The target is a hydrolase from the Staphylococcaceae, possibly one domain of a larger protein. Its binding site combines a largely hydrophobic face, formed by a helix and neighbouring strands, with loops that carry charged side chains. The binder is a nanobody. Every structure and binding effect described here is predicted by computation rather than measured.

Target sequence: MNLQCVVTDMDGTFLDSRSQFDREAFRRLKGRCEEKGIRFAFCTGKQCDRVVKILNGLERDAYIVGDSATRIQFNGDNIWSQTFDRQLGLLLIQRLQQIDLAQTIIACTEKSAYVLNQINESERQIVHGSYETVTYINQFDEIQEDFLKITVHDPKQQCFEHVEKIKDFEEQLYVVASEAAWIDITAKDVDKGKTIQRLQQLLGCSQDSTIAFGDGLNDVALFNAAGIKVAMDNAYPELKRKADLIARDNNHNGVIHTLNVLLDLER

Starting nanobody: EVQLVESGGGLVQPGRSLTLSCAASGFSIINTIMGWYRQAPGKQRELVAAIYPIKLIYADSVKGRFTISRDNAKNSIYLQMNSLRPEDTALYYCAAYLLREDRLYWGQGTQVTVSS

Co-folded model of the target and the binder:
Amino acid sequence: MNLQCVVTDMDGTFLDSRSQFDREAFRRLKGRCEEKGIRFAFCTGKQCDRVVKILNGLERDAYIVGDSATRIQFNGDNIWSQTFDRQLGLLLIQRLQQIDLAQTIIACTEKSAYVLNQINESERQIVHGSYETVTYINQFDEIQEDFLKITVHDPKQQCFEHVEKIKDFEEQLYVVASEAAWIDITAKDVDKGKTIQRLQQLLGCSQDSTIAFGDGLNDVALFNAAGIKVAMDNAYPELKRKADLIARDNNHNGVIHTLNVLLDLER
Amino acid sequence: EVQLVESGGGLVQPGRSLTLSCAASGFSIINTIMGWYRQAPGKQRELVAAIYPIKLIYADSVKGRFTISRDNAKNSIYLQMNSLRPEDTALYYCAAYLLREDRLYWGQGTQVTVSS
């Protein structure tokens, strides 16, 4: 089948360890994809506004599946999102605060990412690595909207232990400790794979015509939507075992390099 | 050390069939882009067929006549060439693209001559 859709994770995949990418190489690749009618999507935990800032114009005519796959943005328009109930989110936040006050809770809505005023400078820097539109608040009940997601950063790296203390929320929400330092909580029917399947329906693209790039454990779900599964050389071993190809790592332009190789084979 | 060894070339009459084999050593073909190229006298080397896990690519001139396949247990790829024509006469090369090395490896080539 002809390739119709490229989906890539950002951190650890498309972006290098300095959160940068080769802009000129991507511009050229993007042009090659456009000539063949191949659509491009970024699928990431980053806030959509943050992705736009990083890409700085190169997001034009690409899809941003951001905020941990809770929404799809195209050329500045939010074309789909999935939230969960405000009251449920506030109950979850209360439980998280009871576990350890040193955790940074990031409560995300369609309007902003919300964090408490009292988080320290090192945690503020971590928040701004993934979020562009951030609002500092005194209490989480100031938020009057339903949530896209609630994320925890734990500087003590105890998220695999702490996630067990909120397991009862899995009846209504999708709860995952994606790393020792991160827990992500979203609506029950949301993961990278399911949201990309929704995008595929909107675009008329099949699984068999989709290539996906990833490095993390949350990219296993992304692979479920792809016909060609590419793990980065820096990826977790579990993801590599599920991959069809192993790309060069994120510090060696592995996404762009692999796509150019495959496009060259099709000439 | 990466090595690709082609076999199965020879002289055949037009319309007949031939199977090329390529045994790979020094790496696993499982996660590798593998392919067959050919070079006719006085012409540039051209892609004939490529294979990676679930994807097959064929040059237009060979579609419907040639079939690339792989045997992961033997670490080998094959090219089944049916309905051979005089214009298929060329030196046929096995190739492996190892993405992590950013390097394309070639075999020594095996000659296919289609002539009455």

Numbering is sequential along each chain and follows no antibody scheme. At the start, the nanobody's I33, Y52, Y97 and L99 together cover target L245, V261, L262 and L265. Each variant is built from, and compared with, the best design so far, called the working design.

The first variant carries I33L in CDR1, where isoleucine rests on target L245 and L265. The modelled interface deteriorates sharply, and no reliable binding pose emerges. Leucine is similarly hydrophobic but branches farther from the backbone, so the fit probably depends on shape.

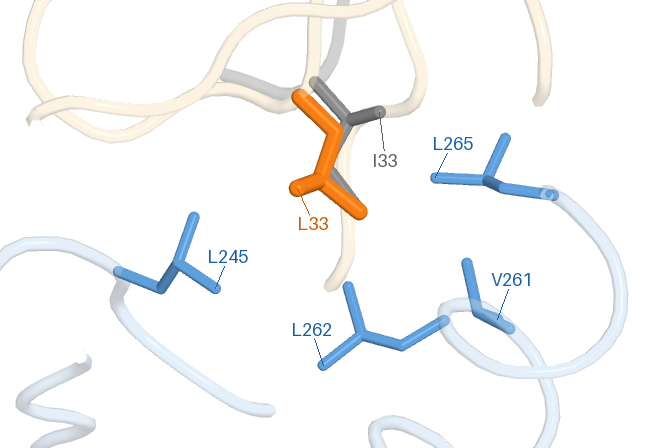
I33L beside target L245, V261, L262 and L265, with the old side chain gray, the new one orange and target residues blue. Each close-up shows one of several predicted models, with close polar atoms joined by dashes; some don't hold up in repeat predictions, and the text doesn't count them.

Y97F and D102N come together in CDR3. Y97 lies against target H257 and V261, D102 forms a salt bridge with target R248, and both hydrogen-bond to that histidine. The pair is expected to reduce affinity greatly. The complex cannot be placed with confidence, and the cause could be the missing hydroxyl, the missing charge or both.

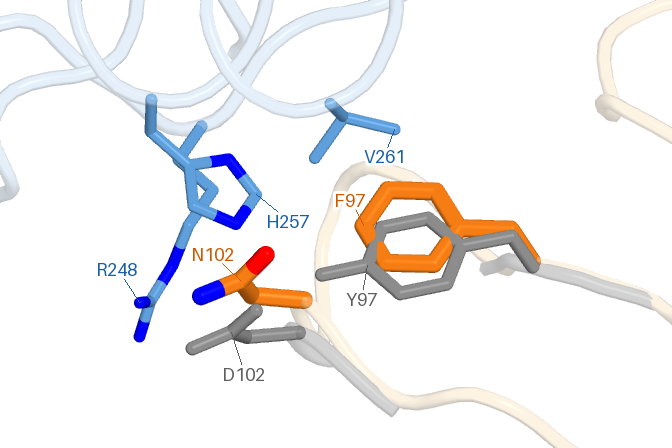
Y97F and D102N, overlaid on the earlier design's pose, with target R248, H257 and V261.

R100S replaces a CDR3 arginine that touches target I246 and forms a salt bridge with target D233. The modelled interface improves greatly, and this becomes the working design. Serine still touches target D233, and its backbone hydrogen-bonds to that of target I246, although the binder's L99 loses contact with target T258. A small side chain may let the loop settle against the strand, outweighing the lost salt bridge.

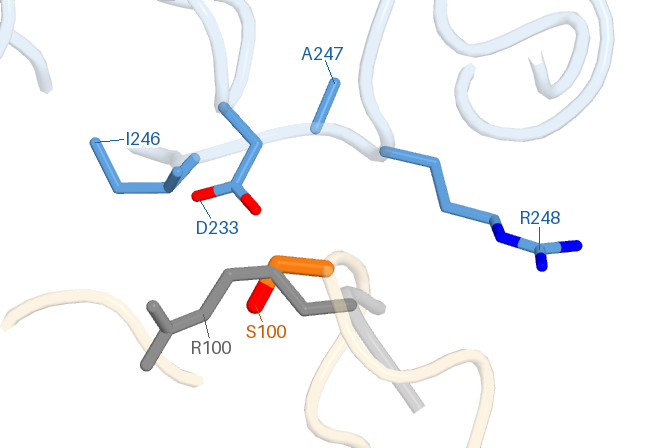
R100S with target D233, I246, A247 and R248.

In CDR2, Y52F removes the hydroxyl from a ring lying against target I228, L245 and L262. This is expected to reduce affinity severely, and the pose becomes uncertain. The tyrosine's contacts include no hydrogen bond, so they do not explain why the hydroxyl matters.

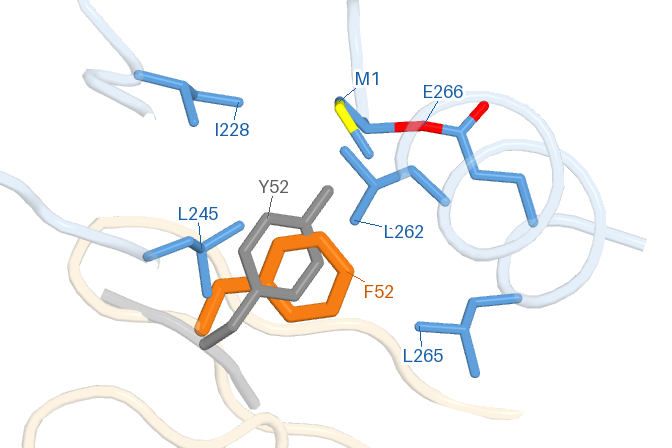
Y52F with nearby target residues, including I228, L245 and L262.

P53H changes the adjacent proline, which sits against target D244. The modelled interface improves, and the substitution is carried forward. Histidine keeps that contact and hydrogen-bonds to target D244 and the backbone of target G227. These bonds plausibly outweigh two losses: the bond from N31 to the target D244 backbone, and the contact of I54 with target G227.

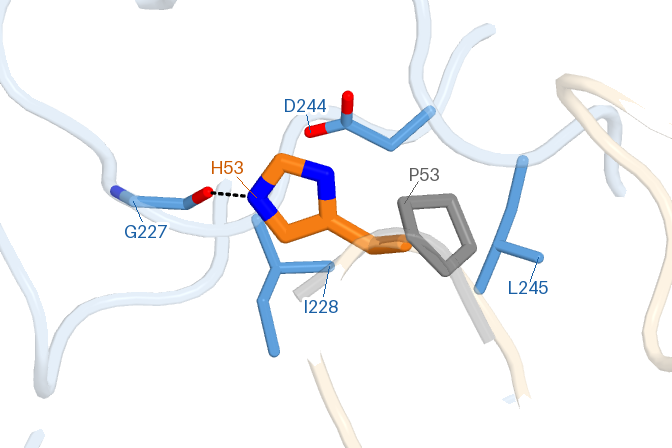
P53H with target G227, I228, D244 and L245.

T32W enlarges a CDR1 threonine that only grazes target D244 and L245. Predicted affinity is essentially unchanged, so threonine stays. N31 regains its bond to the target D244 backbone, but the tryptophan finds no lasting contact, which probably explains why its bulk adds nothing.

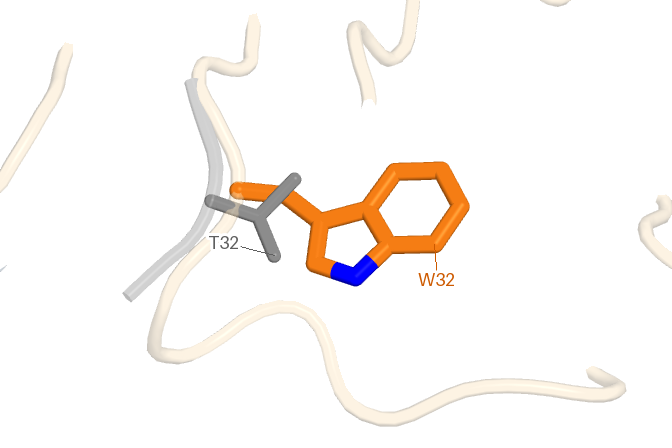
T32W, with no target residue close enough to be drawn.

Y52V and H53Y alter CDR2 together. Y52 currently covers target L245, L262 and L265, while H53 bonds to target G227 and D244. The modelled interface deteriorates badly. Valine reaches only target L245, and the new tyrosine touches target D244 without either hydrogen bond. Both the reduced hydrophobic coverage and the lost bonds may contribute.

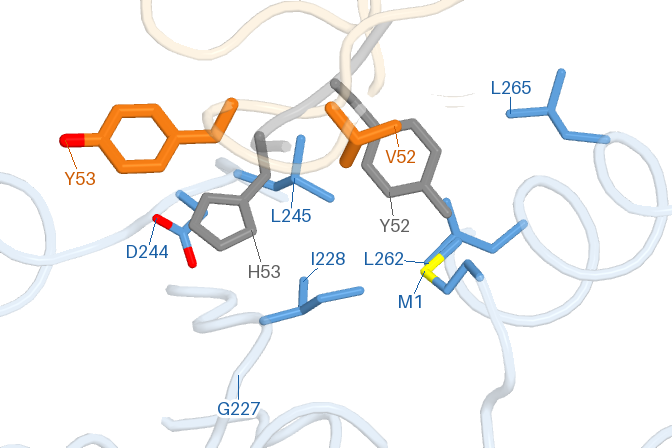
Y52V and H53Y with target residues including G227, D244, L245, L262 and L265.

D102R reverses the charge of the CDR3 aspartate that engages target R248 and H257. It is expected to reduce affinity greatly, and no dependable pose results. A likely reason is that a salt bridge gives way to repulsion between two arginines.

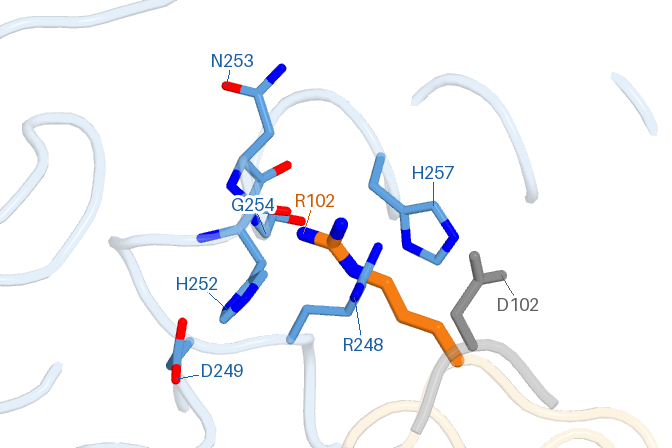
D102R, overlaid on the earlier design's pose, with target residues including R248 and H257.

I30F changes a CDR1 isoleucine that brushes target D244. The modelled interface holds about level, and the substitution is not kept. Phenylalanine merely skims target A243 and D244, suggesting a position too peripheral to benefit from a ring.

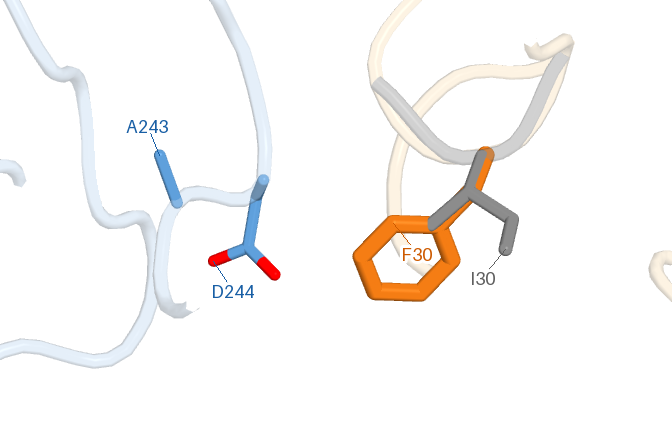
I30F with target A243 and D244.

L99W and D102Y put aromatic rings into CDR3, where leucine contacts target L245 and V261 and aspartate pairs with target R248 and H257. The modelled interface deteriorates steeply, leaving no trustworthy pose. Tryptophan may crowd the hydrophobic face, and tyrosine cannot form the salt bridge, but their effects cannot be separated.

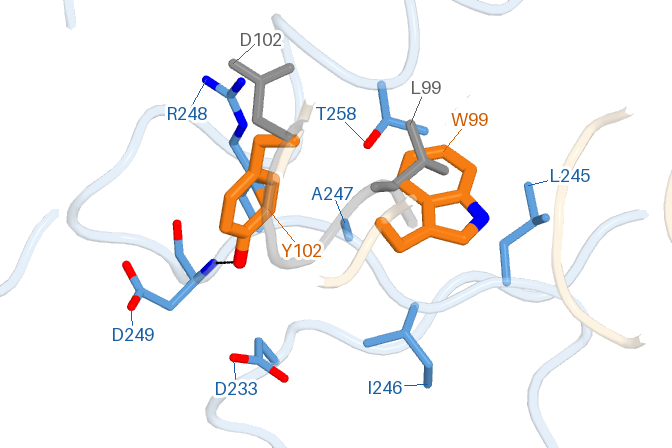
L99W and D102Y with target residues including L245, R248 and T258.

H53G and K55W, both in CDR2, replace the histidine bonded to target G227 and D244 and a lysine resting on target I228. Together they are expected to enhance affinity, and both enter the working design. Glycine makes little contact, but tryptophan lies against target N2, L3, S209 and I228 and hydrogen-bonds to the backbone of target D208. I54 gains contact with target D208 and G227, and I33 with target L262, while Y97 loses its bond to target H257. Glycine may give the loop freedom to seat the large ring, though neither substitution is tested alone.

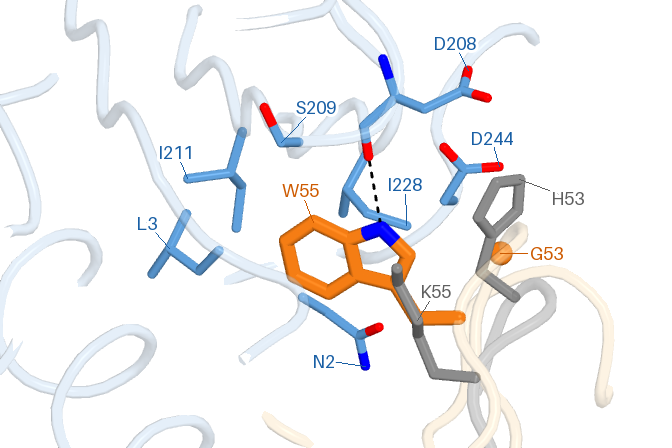
H53G and K55W with target residues including N2, L3, D208, S209, I228 and D244.

T32Y and G53Y enlarge two residues in faint contact, the first with target D244 and L245 and the second with target I228 and D244. The modelled interface deteriorates greatly. Y32 hardly engages, whereas Y53 meets target G227, I228 and D244. N31 and Y97 recover their earlier hydrogen bonds, but W55 loses its bond to target D208, I54 leaves target G227, and I33 leaves target L262. Bulk at position 53 may displace CDR2, although T32Y could share responsibility.

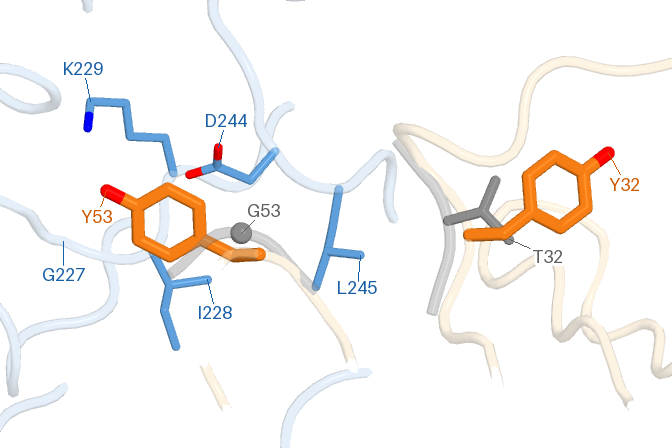
T32Y and G53Y with target G227, I228, K229, D244 and L245.

Another variant combines I33L with G53V. The isoleucine now rests on target L262 and L265, and the glycine grazes target I228 and D244. The combination is expected to reduce affinity sharply, and its binding pose is unresolved. I33L was already damaging alone, so this says little about valine.

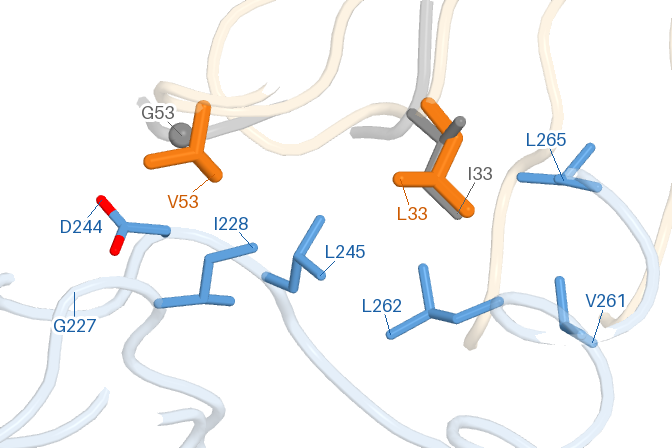
I33L and G53V with target residues including I228, D244, L262 and L265.

Y97F appears alone next, at a tyrosine that now simply leans on target V261. Expected affinity stays about the same, and tyrosine is retained. Phenylalanine contacts target H257 and V261, so the ring seems sufficient here. This points toward D102N as the problem in the earlier pair, though only tentatively, because Y97 still had its hydrogen bond in that background.

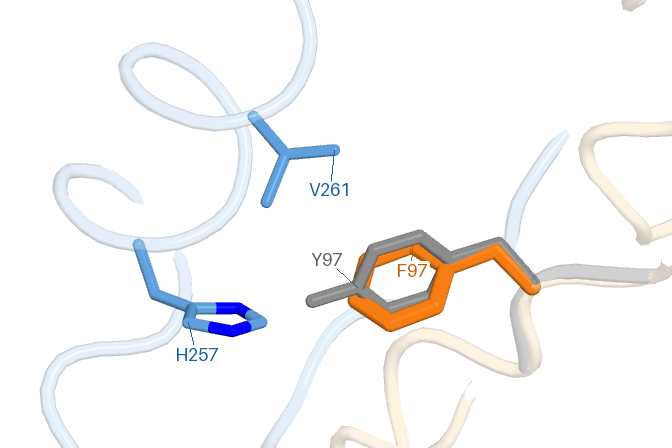
Y97F with target H257 and V261.

N31R lengthens a CDR1 residue that touches target I246 and bonds to the backbone of target A243. The modelled interface is about as good as before, and asparagine remains. Arginine bonds to the backbones of target K240, R241 and A243 and contacts target R241, D244 and I246. The cost of ordering and desolvating a long, charged side chain may cancel these gains.

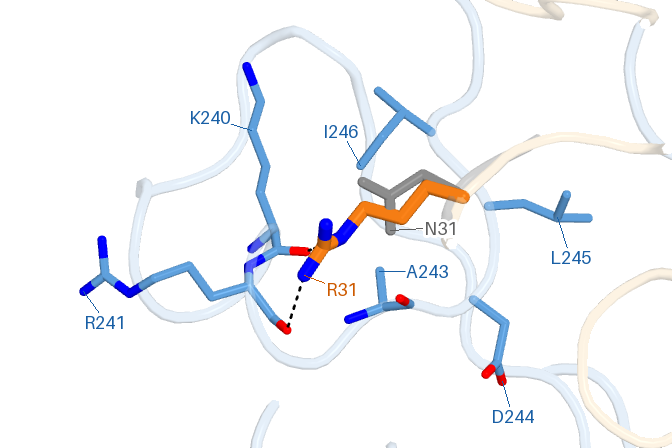
N31R with target K240, R241, A243, D244, L245 and I246.

The best design overall carries H53G, K55W and R100S. Its interface is predicted with confidence, and the substitutions together are expected to enhance affinity greatly over the start.

Final nanobody: EVQLVESGGGLVQPGRSLTLSCAASGFSIINTIMGWYRQAPGKQRELVAAIYGIWLIYADSVKGRFTISRDNAKNSIYLQMNSLRPEDTALYYCAAYLLSEDRLYWGQGTQVTVSS

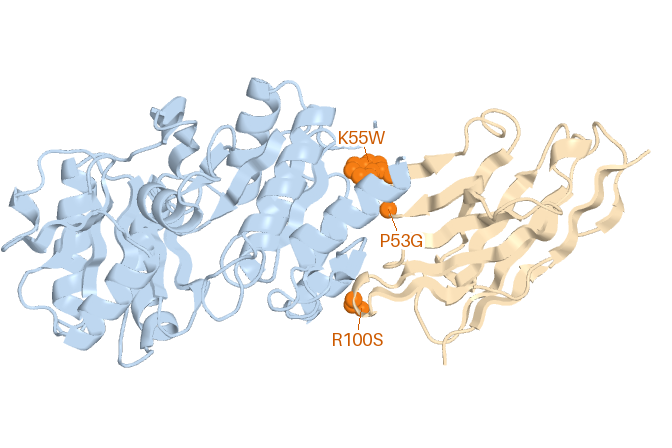
The whole final complex, with the target pale blue, the binder pale orange and side chains that differ from the start as orange spheres.

Against this target, the predictions favor a closely fitted hydrophobic core: isoleucine at binder position 33, tyrosine at 52, an aromatic ring at 97 and probably leucine at 99, covering target L245, V261, L262 and L265. In CDR3 they favor a small residue such as serine at 100, with its backbone bonded to target I246, and aspartate at 102 facing target R248 and H257. In CDR2 they favor glycine at 53 paired with tryptophan at 55, which reaches the target's N-terminus and D208 loop.

Larger side chains at binder positions 30, 31 and 32 bring no predicted benefit. The predictions argue against altering the branching at 33, trimming the tyrosine at 52 or giving up the negative charge at 102, and, less certainly, against tyrosine at 53 or tryptophan at 99.